VH/VL changes against a Streptomyces serine/threonine protein kinase, one variant at a time

Target, a serine/threonine protein kinase from Streptomyces (possibly one domain of it): MRKSILAAAFAVTATAALTAPAGAVAPSSPVSAHVTPSVSAAARPSGTVPLSFSFIYRLDSSEWTQNAGRTSLTLNSCTSGSGRPFVVTLWEDGWTGDTNHGARTLTCKRGSSAVWKAPNKGDYYLSFTKGDDGDKIAGTASRTTP
Starting binder, an antibody Fv with VH and VL each numbered sequentially from 1: VH: QVQLVQSGAEVKKPGSSVKVSCKASGGSISDYPISWVRQAPGQGLEWMGWIFPYNGETNYAQKFQGRVIITADESSNTAYMELNSLKSEDTAVYYCAKLDKKGYKYGGKIHTEYSIIWGQGTMVTVSS VL: DIVLTQTPLSLPVSLGDQASISCRSSQSLLNSLGNNKLHWYLQKPGQSPKLLIYKGSNRASGVPDRFSGSGSGTDFTLKISRVEAEDLGVYFCSQKLRLLPITFGAGTKLELK

Predicted complex (target, then binder):
């Protein structure tokens, strides 16, 4: 009678893949009501950062620091039961209130993108929203900042 | 440096409304949200809400929802707070406040200096 | 809403004393960037509040180095190494986390014995 060897294989996979040393940090998860939140990245003033998202009606990302300039989000994958579009809003965190830099409607498919012009060097986050119809939207994206 | 100058003191009767202005100089009101905060005599600070004047978006404290209206006029560089259905417990000094960020060069690097600019306050007295 | 609890509410001192004021938050103020979203203000009699310390420990422009802020998450402290007459007044802590209402502590009155 063979003992399960699956436990040994599981332990091996946990030690290597999650600590890749390329200076990239997976995004951390923001607070969410219904879904696995996205993972935050370490703050970087510029570059492209991967993120994942999964939500039913609202998801707020972790914050990042960036310079003023062109800011974009491009979907690399997206699934939806309804095919309904969703909205992504760029926010700037502030001490006397948060600044809404515009909402953008995205189709849930690869290559859909949103672009903003961030007016200030500062701390920013994204809000993903749609109607609360019970449909789950999930996917991956690349965030590019100046 | 940004400065915020508020309208003068007002004496109001219960059930009336007040509209306090907050005019910016030395910078635009449109770059950061304007918060409104009040302080009853001998009491602490109470946040009422904020507006982002660029797009007019507001966020109100639940206590004031339905009674407060915060607006802005970019052309006059002025924000406004209107409080309706005044009661004696609305007697307070009303402040506007705004984040100010500016950059400067030092040692070949660009640095950001942060401050919160407050208006001088507007006393609103509600008495019968 | 996030509740900020300041202690003490009144702090009698002699000039030259060290003063220490505590602010405790009902939930963590540490954001995903590792910044503590807690700020300290001084309000002198008849004046508007003035920012002293932002993000837990950073002195605002023009604030003397006898003021220092420390702490993280839920527990924060403002210290004055040598109290001067111009330091008298009411000290408030305040927080601003994204998308939450701004709240203030009740204040600590720094006053002469």
């Amino acid at each position: 009678m063979r003992k399960s060897i699956l436990a040994a294989a599981f332990a091996v996979t946990a030690t290597a893949a999650l600590t890749a040393p390329a200076g990239a940090v997976a995004p951390s998860s923001p607070v969410s009501a219904h879904v696995t939140p996205s993972v935050s990245a370490a703050a970087r003033p510029s570059g492209t950062v991967p993120l994942s998202f999964s939500f039913i009606y609202r998801l707020d990302s972790s914050e990042w620091t960036q310079n003023a300039g062109r800011t974009s989000l491009t979907l690399n994958s997206c699934t939806s039961g309804s095919g309904r579009p969703f909205v992504v809003t760029l926010w700037e965190d502030g001490w006397t209130g948060d600044t809404n830099h515009g909402a953008r409607t995205l189709t849930c498919k690869r290559g859909s993108s949103a672009v903003w012009k961030a007016p200030n060097k500062g701390d920013y986050y994204l809000s993903f929203t749609k109607g609360d119809d019970g449909d789950k939207i999930a996917g991956t994206a690349s965030r590019t900042t100046p | 440096q940004v400065q915020l100058v508020q309208s003068g003191a007002e004496v109001k009767k219960p059930g009336s409304s007040v509209k306090v202005s907050c005019k910016a100089s030395g910078g635009s009101i449109s770059d950061y949200p304007i918060s409104w905060v009040r302080q009853a005599p001998g009491q602490g600070l109470e946040w009422m809400g904020w507006i982002f004047p660029y797009n007019g978006e507001t966020n109100y404290a639940q206590k004031f929802q339905g009674r407060v209206i915060i607006t802005a006029d970019e052309s006059s560089n002025t924000a406004y707070m209107e409080l309706n259905s005044l009661k004696s417990e609305d007697t307070a000094v009303y402040y506007c406040a705004k984040l100010d960020k500016k950059g400067y060069k030092y040692g070949g690097k660009i640095h950001t200096e942060y401050s919160i600019i407050w208006g001088q306050g507007t006393m609103v007295t509600v008495s019968s | 809403d996030i509740v900020l609890t300041q202690t003490p509410l009144s702090l009698p001192v002699s000039l030259g004393d060290q003063a220490s004021i505590s602010c405790r938050s009902s939930q963590s103020l540490l954001n995903s960037l590792g910044n503590n979203k807690l700020h300290w203000y001084l309000q002198k009699p008849g004046q508007s509040p003035k920012l002293l310390i932002y993000k837990g420990s950073n002195r605002a422009s023009g604030v003397p180095d006898r003021f220092s802020g420390s702490g993280s998450g839920t527990d924060f402290t403002l210290k004055i190494s040598r109290v001067e007459a111009e330091d008298l007044g009411v000290y408030f802590c305040s927080q601003k986390l994204r998308l939450l209402p701004i709240t203030f502590g009740a204040g600590t009155k720094l006053e002469l014995k």
Every structure and every binding effect described here is a computational prediction, not a measurement.

1. When introduced into this binder, VH P33Y/W50I is predicted to impair binding to the target severely, so the starting design stays the running best. In that design VH P33 makes a backbone H-bond to target T96 and sits against G97 and D98, while VH W50 covers the same T96, G97 and D98. With Y33 and I50, the model no longer settles on a reliable placement, so no new contacts can be read. Isoleucine is smaller than tryptophan and not aromatic, which may cost contact here, but the two changes can't be separated.

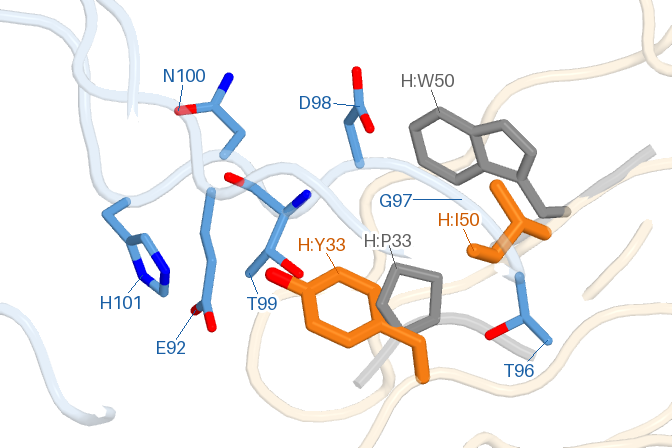
Close-up of VH P33Y/W50I near target T96, G97, D98 and T99, with the old side chains gray, the new ones orange and the target's residues blue. These views use one predicted model apiece and draw its polar contacts as dashes; some don't hold up in repeat predictions, and the text doesn't count them.

2. Introducing VL S32D/L99M into the binder leaves its predicted affinity for the target about the same, and the changes are not carried forward. D32 keeps what S32 had: contact with target S62 and a side-chain H-bond to the backbone of E63. M99 keeps L99's contact with target Y125 but trades D60 for W91 and D98 as the pose shifts. Methionine is nonpolar like leucine, which probably explains why this swap is tolerated.

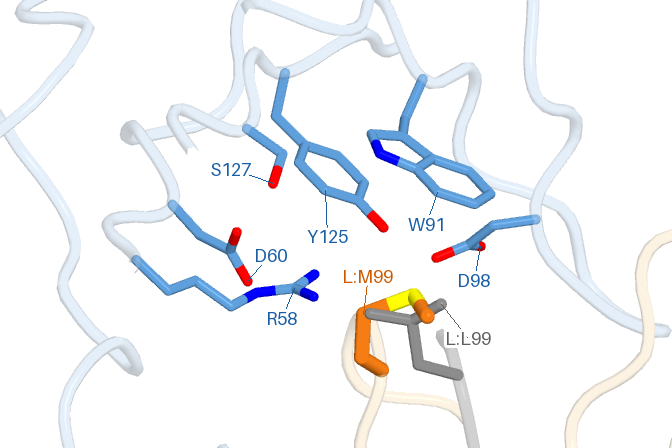
Close-up of VL L99M with target D60, W91, D98 and Y125.

3. My guess, going by the model, is that VH P33L/L99R weakens binding badly; the running best is still the starting design. VH P33 again loses its backbone H-bond to target T96 and its contacts with G97 and D98. VH L99 had rested on target W95, with a backbone H-bond to T96. Neither L33 nor R99 has a dependable modelled position. Arginine brings a positive charge to a spot where leucine offered a nonpolar surface, a plausible problem, though P33L could equally be to blame.

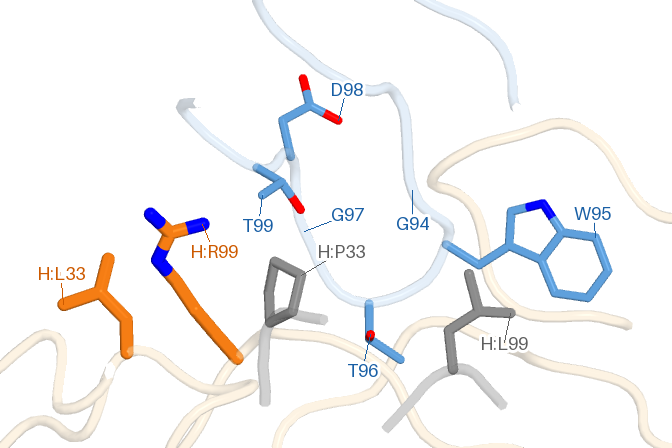
Close-up of VH P33L/L99R with target W95, T96, G97 and D98.

4. If VH D31A/VL R98P is made, predicted binding to the target is likely to be comparable, and the running best stays put. VH D31 only grazes target N120, and A31 only grazes T99. VL R98 gives up its side-chain H-bond to the backbone of target S61, but P98 still lies against E63 and Y125. Elsewhere, VL K37 gains a salt bridge with target E63, while VL S32 loses its H-bond to the backbone of E63 and VL L33 its contact with D123. These gains and losses may roughly cancel.

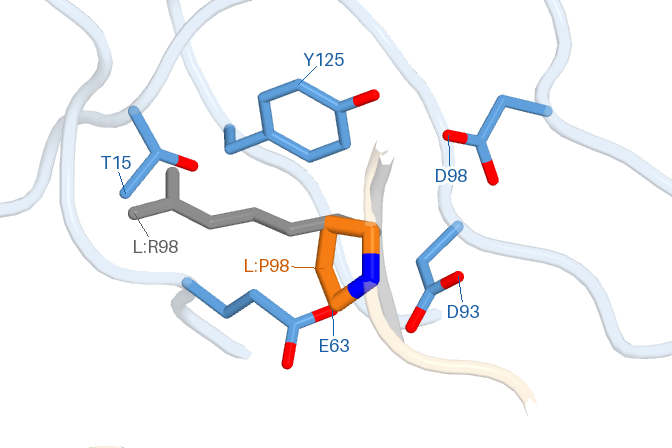
Close-up of VL R98P with target E63 and Y125.

5. Predicted binding verdict, VL Y54A/L99K in the binder: steady, with nothing carried forward. A54 still touches target W95, as Y54 did. K99 replaces L99's nonpolar contact with D60 by a salt bridge to it, keeps Y125 and adds W91, but its positive charge also lies near target R58. That repulsion may offset the attraction to D60. VL K37 gains a salt bridge with target E63, and VH K101 swaps its H-bond to the backbone of K121 for one to N120.

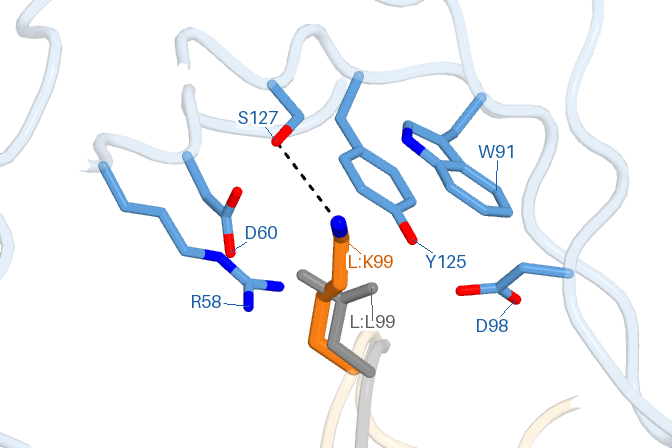
Close-up of VL L99K with target R58, D60, W91 and Y125.

6. Against the running best, VH Y32L/K101Y is predicted to leave the binder a far poorer one, so the starting design holds its place. VH Y32 had rested on target N120, and VH K101 had reached the backbone of K121 with a side-chain H-bond. Neither replacement has a trustworthy modelled contact. Leucine lacks tyrosine's hydroxyl and tyrosine lacks lysine's charge, so both changes remove polar character beside a polar stretch of target; which one matters more is unknown.

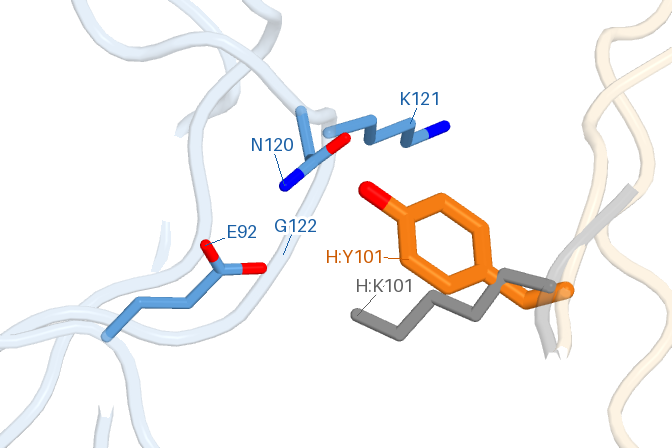
Close-up of VH K101Y with target E92, N120 and K121.

7. When introduced into this binder, VH L99M/H111Y is predicted to improve binding to the target, and the variant becomes the running best. M99 keeps L99's contact with target W95 and its backbone H-bond to T96, and adds contact with G94. Neither H111 nor Y111 has a lasting target contact. The pose shifts, and VH I116 loses T96. Methionine's longer nonpolar side chain may suit the surface around W95, but H111Y came along with it and its share is unresolved.

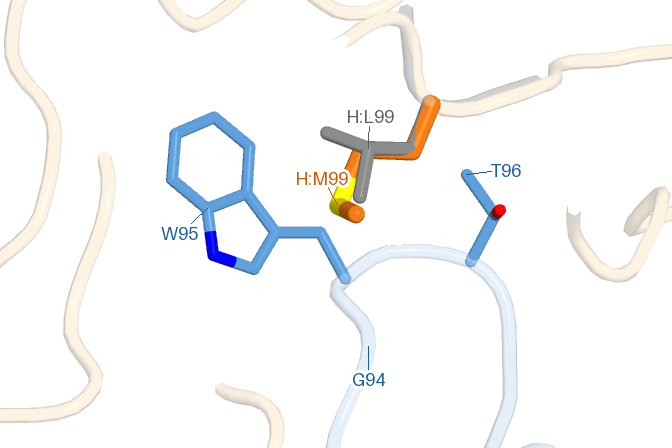
Close-up of VH L99M with target G94, W95 and T96.

8. Introducing VH A97T/VL K96S into the binder sharply decreases its predicted affinity for the target, and the variant from trial 7 remains the running best. VH A97 only brushes target T96. VL K96 does much more: salt bridges with D93 and D98, a side-chain H-bond to the backbone of G94, and contact with G94, W95 and G97. With T97 and S96, the modelled placement is unreliable. Serine is short and uncharged, so it cannot form those salt bridges, a likely reason for the drop.

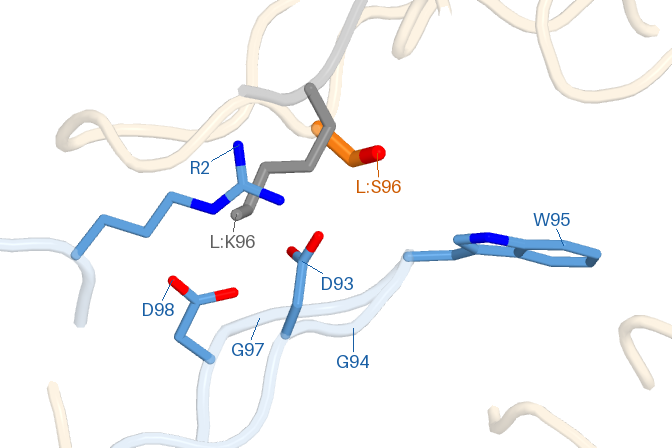
Close-up of VL K96S with target D93, G94, W95 and D98.

9. My guess from the prediction is that VL S32Y/R98T weakens binding, and neither change is kept. Y32 still touches target S62 but loses the side-chain H-bond to the backbone of E63. R98 had rested on E63 and Y125, whereas T98 has no lasting target contact. VL K37 gains a salt bridge with E63, and VL L33 loses D123. Threonine is smaller than arginine and uncharged, which may leave this area underfilled, although S32Y may contribute too.

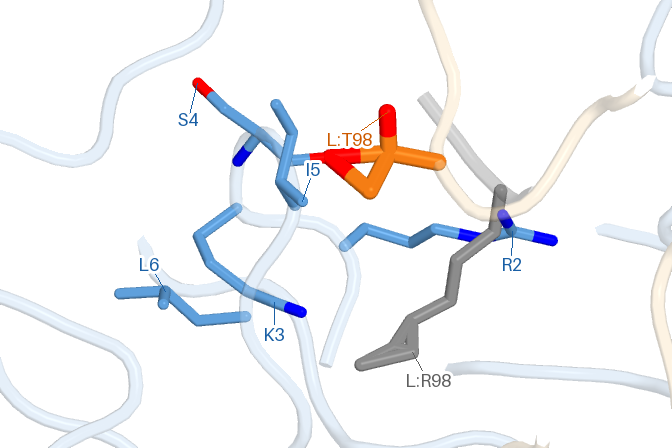
Close-up of VL R98T, with target R2, K3, S4, I5 and L6 drawn.

10. If VH Y32L/I116K is made, predicted binding to the target is likely to be much poorer, so the running best does not move. VH Y32 now makes only slight contact with target E92 and N120, while VH I116 lies against W95. The model gives no reliable position for L32 or K116. Putting a charged lysine where a nonpolar isoleucine met an aromatic ring is probably unfavorable. Y32L also appeared in trial 6 with a similar result, but never alone.

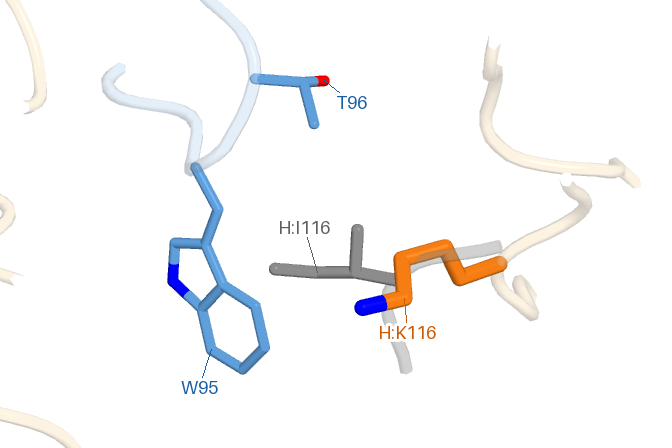
Close-up of VH I116K with target W95 and T96.

11. Predicted binding verdict, VH I34T/N59I in the binder: worsened, and the changes are dropped. I34 and T34 both make only marginal contact with target T96. N59 had a slight contact with target A16, and I59 has none that lasts. The pose shifts, but these small differences don't really explain the result.

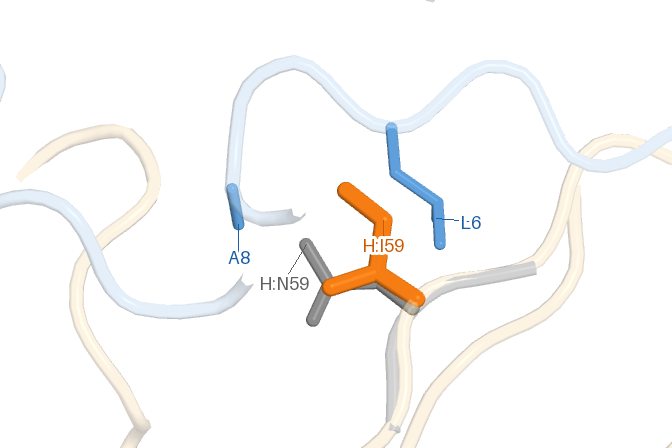
Close-up of VH N59I with target L6 and A8.

12. Against the running best, VH S115A/VL L97V is predicted to leave the binder a far poorer one, and the trial 7 variant stays in front. VH S115 only skims target W95, and VL L97 has no lasting target contact. The new side chains have no dependable modelled placement. Both swaps look mild, and the contacts offer no explanation for so large a loss.

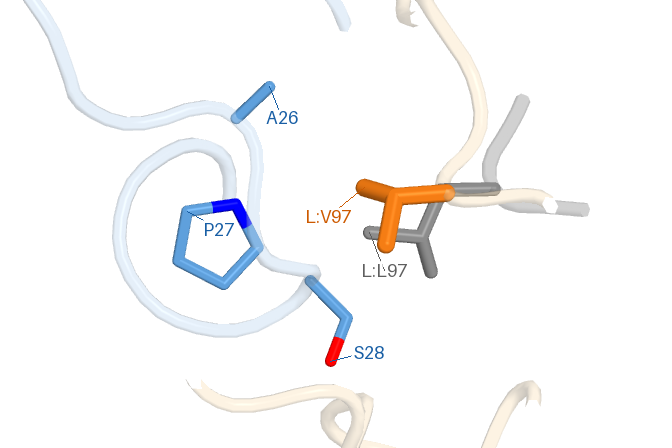
Close-up of VL L97V with target A26, P27 and S28.

13. When introduced into this binder, VH D31T/VL H39L is predicted to improve binding to the target, and both changes are carried forward. T31 grazes target T99 where D31 grazed N120. L39 stays against W95, as H39 did. With the shifted pose, VH K101 gains a salt bridge with target E92, and VL K37 and K55 both gain contact with W95, while VL Y54 loses it. Leucine's nonpolar side chain may suit W95 better than histidine's, but the two changes were not tested apart.

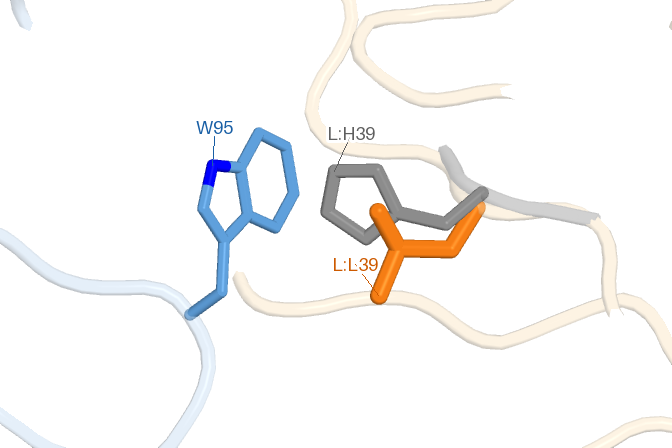
Close-up of VL H39L with target W95.

14. Introducing VL K96E/L100W into the binder greatly decreases its predicted affinity for the target, leaving the trial 13 variant as the running best. K96 loses both salt bridges, to D93 and D98, and E96 keeps only contact with W95. W100 picks up target G23, where L100 had no lasting contact, and VL K37 gains a side-chain H-bond to the backbone of G94. Glutamate's negative charge near two aspartates is likely repulsive, and the small gains evidently don't compensate.

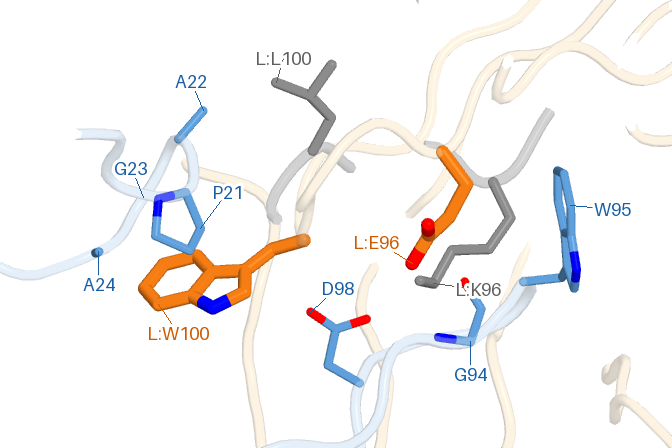
Close-up of VL K96E/L100W with target G23, G94, W95 and D98.

15. My guess, on the model's evidence, is that VH M99E/VL K55H strengthens binding, and this variant becomes the running best. E99 stays against target G94 and W95, keeps the backbone H-bond to T96, and adds side-chain H-bonds to the backbone of W95 and T96. H55 holds K55's contact with W95. VL S32 gains H-bonds to E63, while VH P33 loses T99. Glutamate's polar side chain can H-bond where methionine's could not, a plausible source of the gain, with K55H's part unknown.

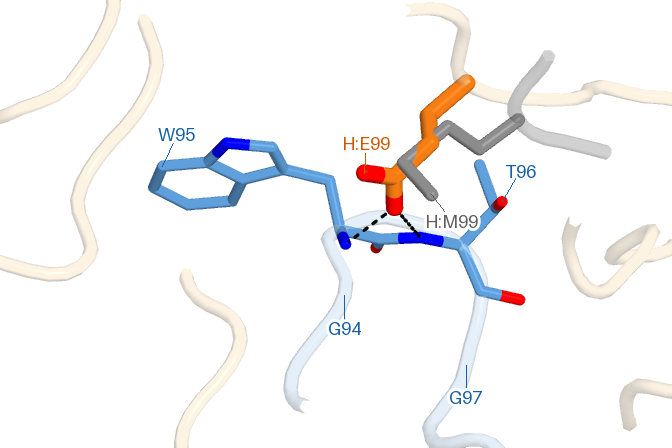
Close-up of VH M99E with target G94, W95, T96 and G97.

The overall best is the variant from trial 15, which carries VH D31T/L99E/H111Y and VL H39L/K55H and is predicted to bind far better than the starting design.

Final binder, VH and VL: VH: QVQLVQSGAEVKKPGSSVKVSCKASGGSISTYPISWVRQAPGQGLEWMGWIFPYNGETNYAQKFQGRVIITADESSNTAYMELNSLKSEDTAVYYCAKEDKKGYKYGGKIYTEYSIIWGQGTMVTVSS VL: DIVLTQTPLSLPVSLGDQASISCRSSQSLLNSLGNNKLLWYLQKPGQSPKLLIYHGSNRASGVPDRFSGSGSGTDFTLKISRVEAEDLGVYFCSQKLRLLPITFGAGTKLELK

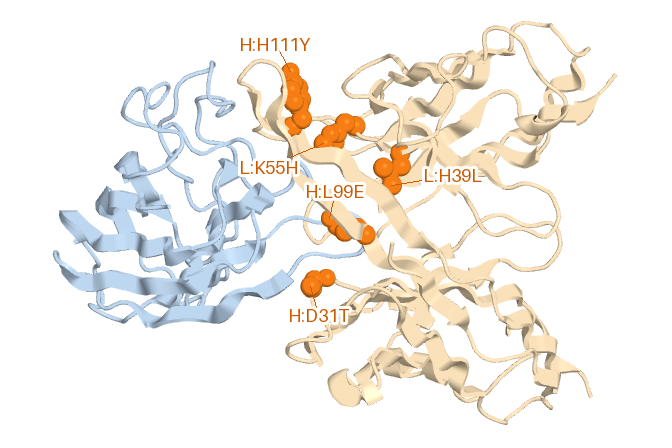
The whole final complex, with the target pale blue, the binder pale orange and the side chains that differ from the start as orange spheres.

What does this target want from a binder? The predictions favor a site built around target W95, flanked by acidic residues. VL K96 looks like the key charged position: it pairs with D93 and D98, and both serine and glutamate there came with large predicted losses, each alongside another change. Keep a lysine. VL K37 and VH K101 also use their positive charge in the final model, against D93 and E92.

Around W95, nonpolar side chains suit VH 116 and VL 39. VH 99 is less simple: methionine and then glutamate each accompanied a gain, while arginine accompanied a large loss, so a side chain that can reach the backbone of W95 and T96 without a positive charge seems the better bet. Keep VH P33, W50 and Y32 too, since every variant altering them fared far worse, though always in pairs.

VL 99 is forgiving: leucine, methionine and lysine came out comparable. At VL 98, arginine or proline maintains contact with E63 and Y125, while threonine loses it. Above all, avoid negative charge at VL 96, and be wary of lysine at VH 116. Don't assume that positions with little target contact are free to change, as trials 11 and 12 show.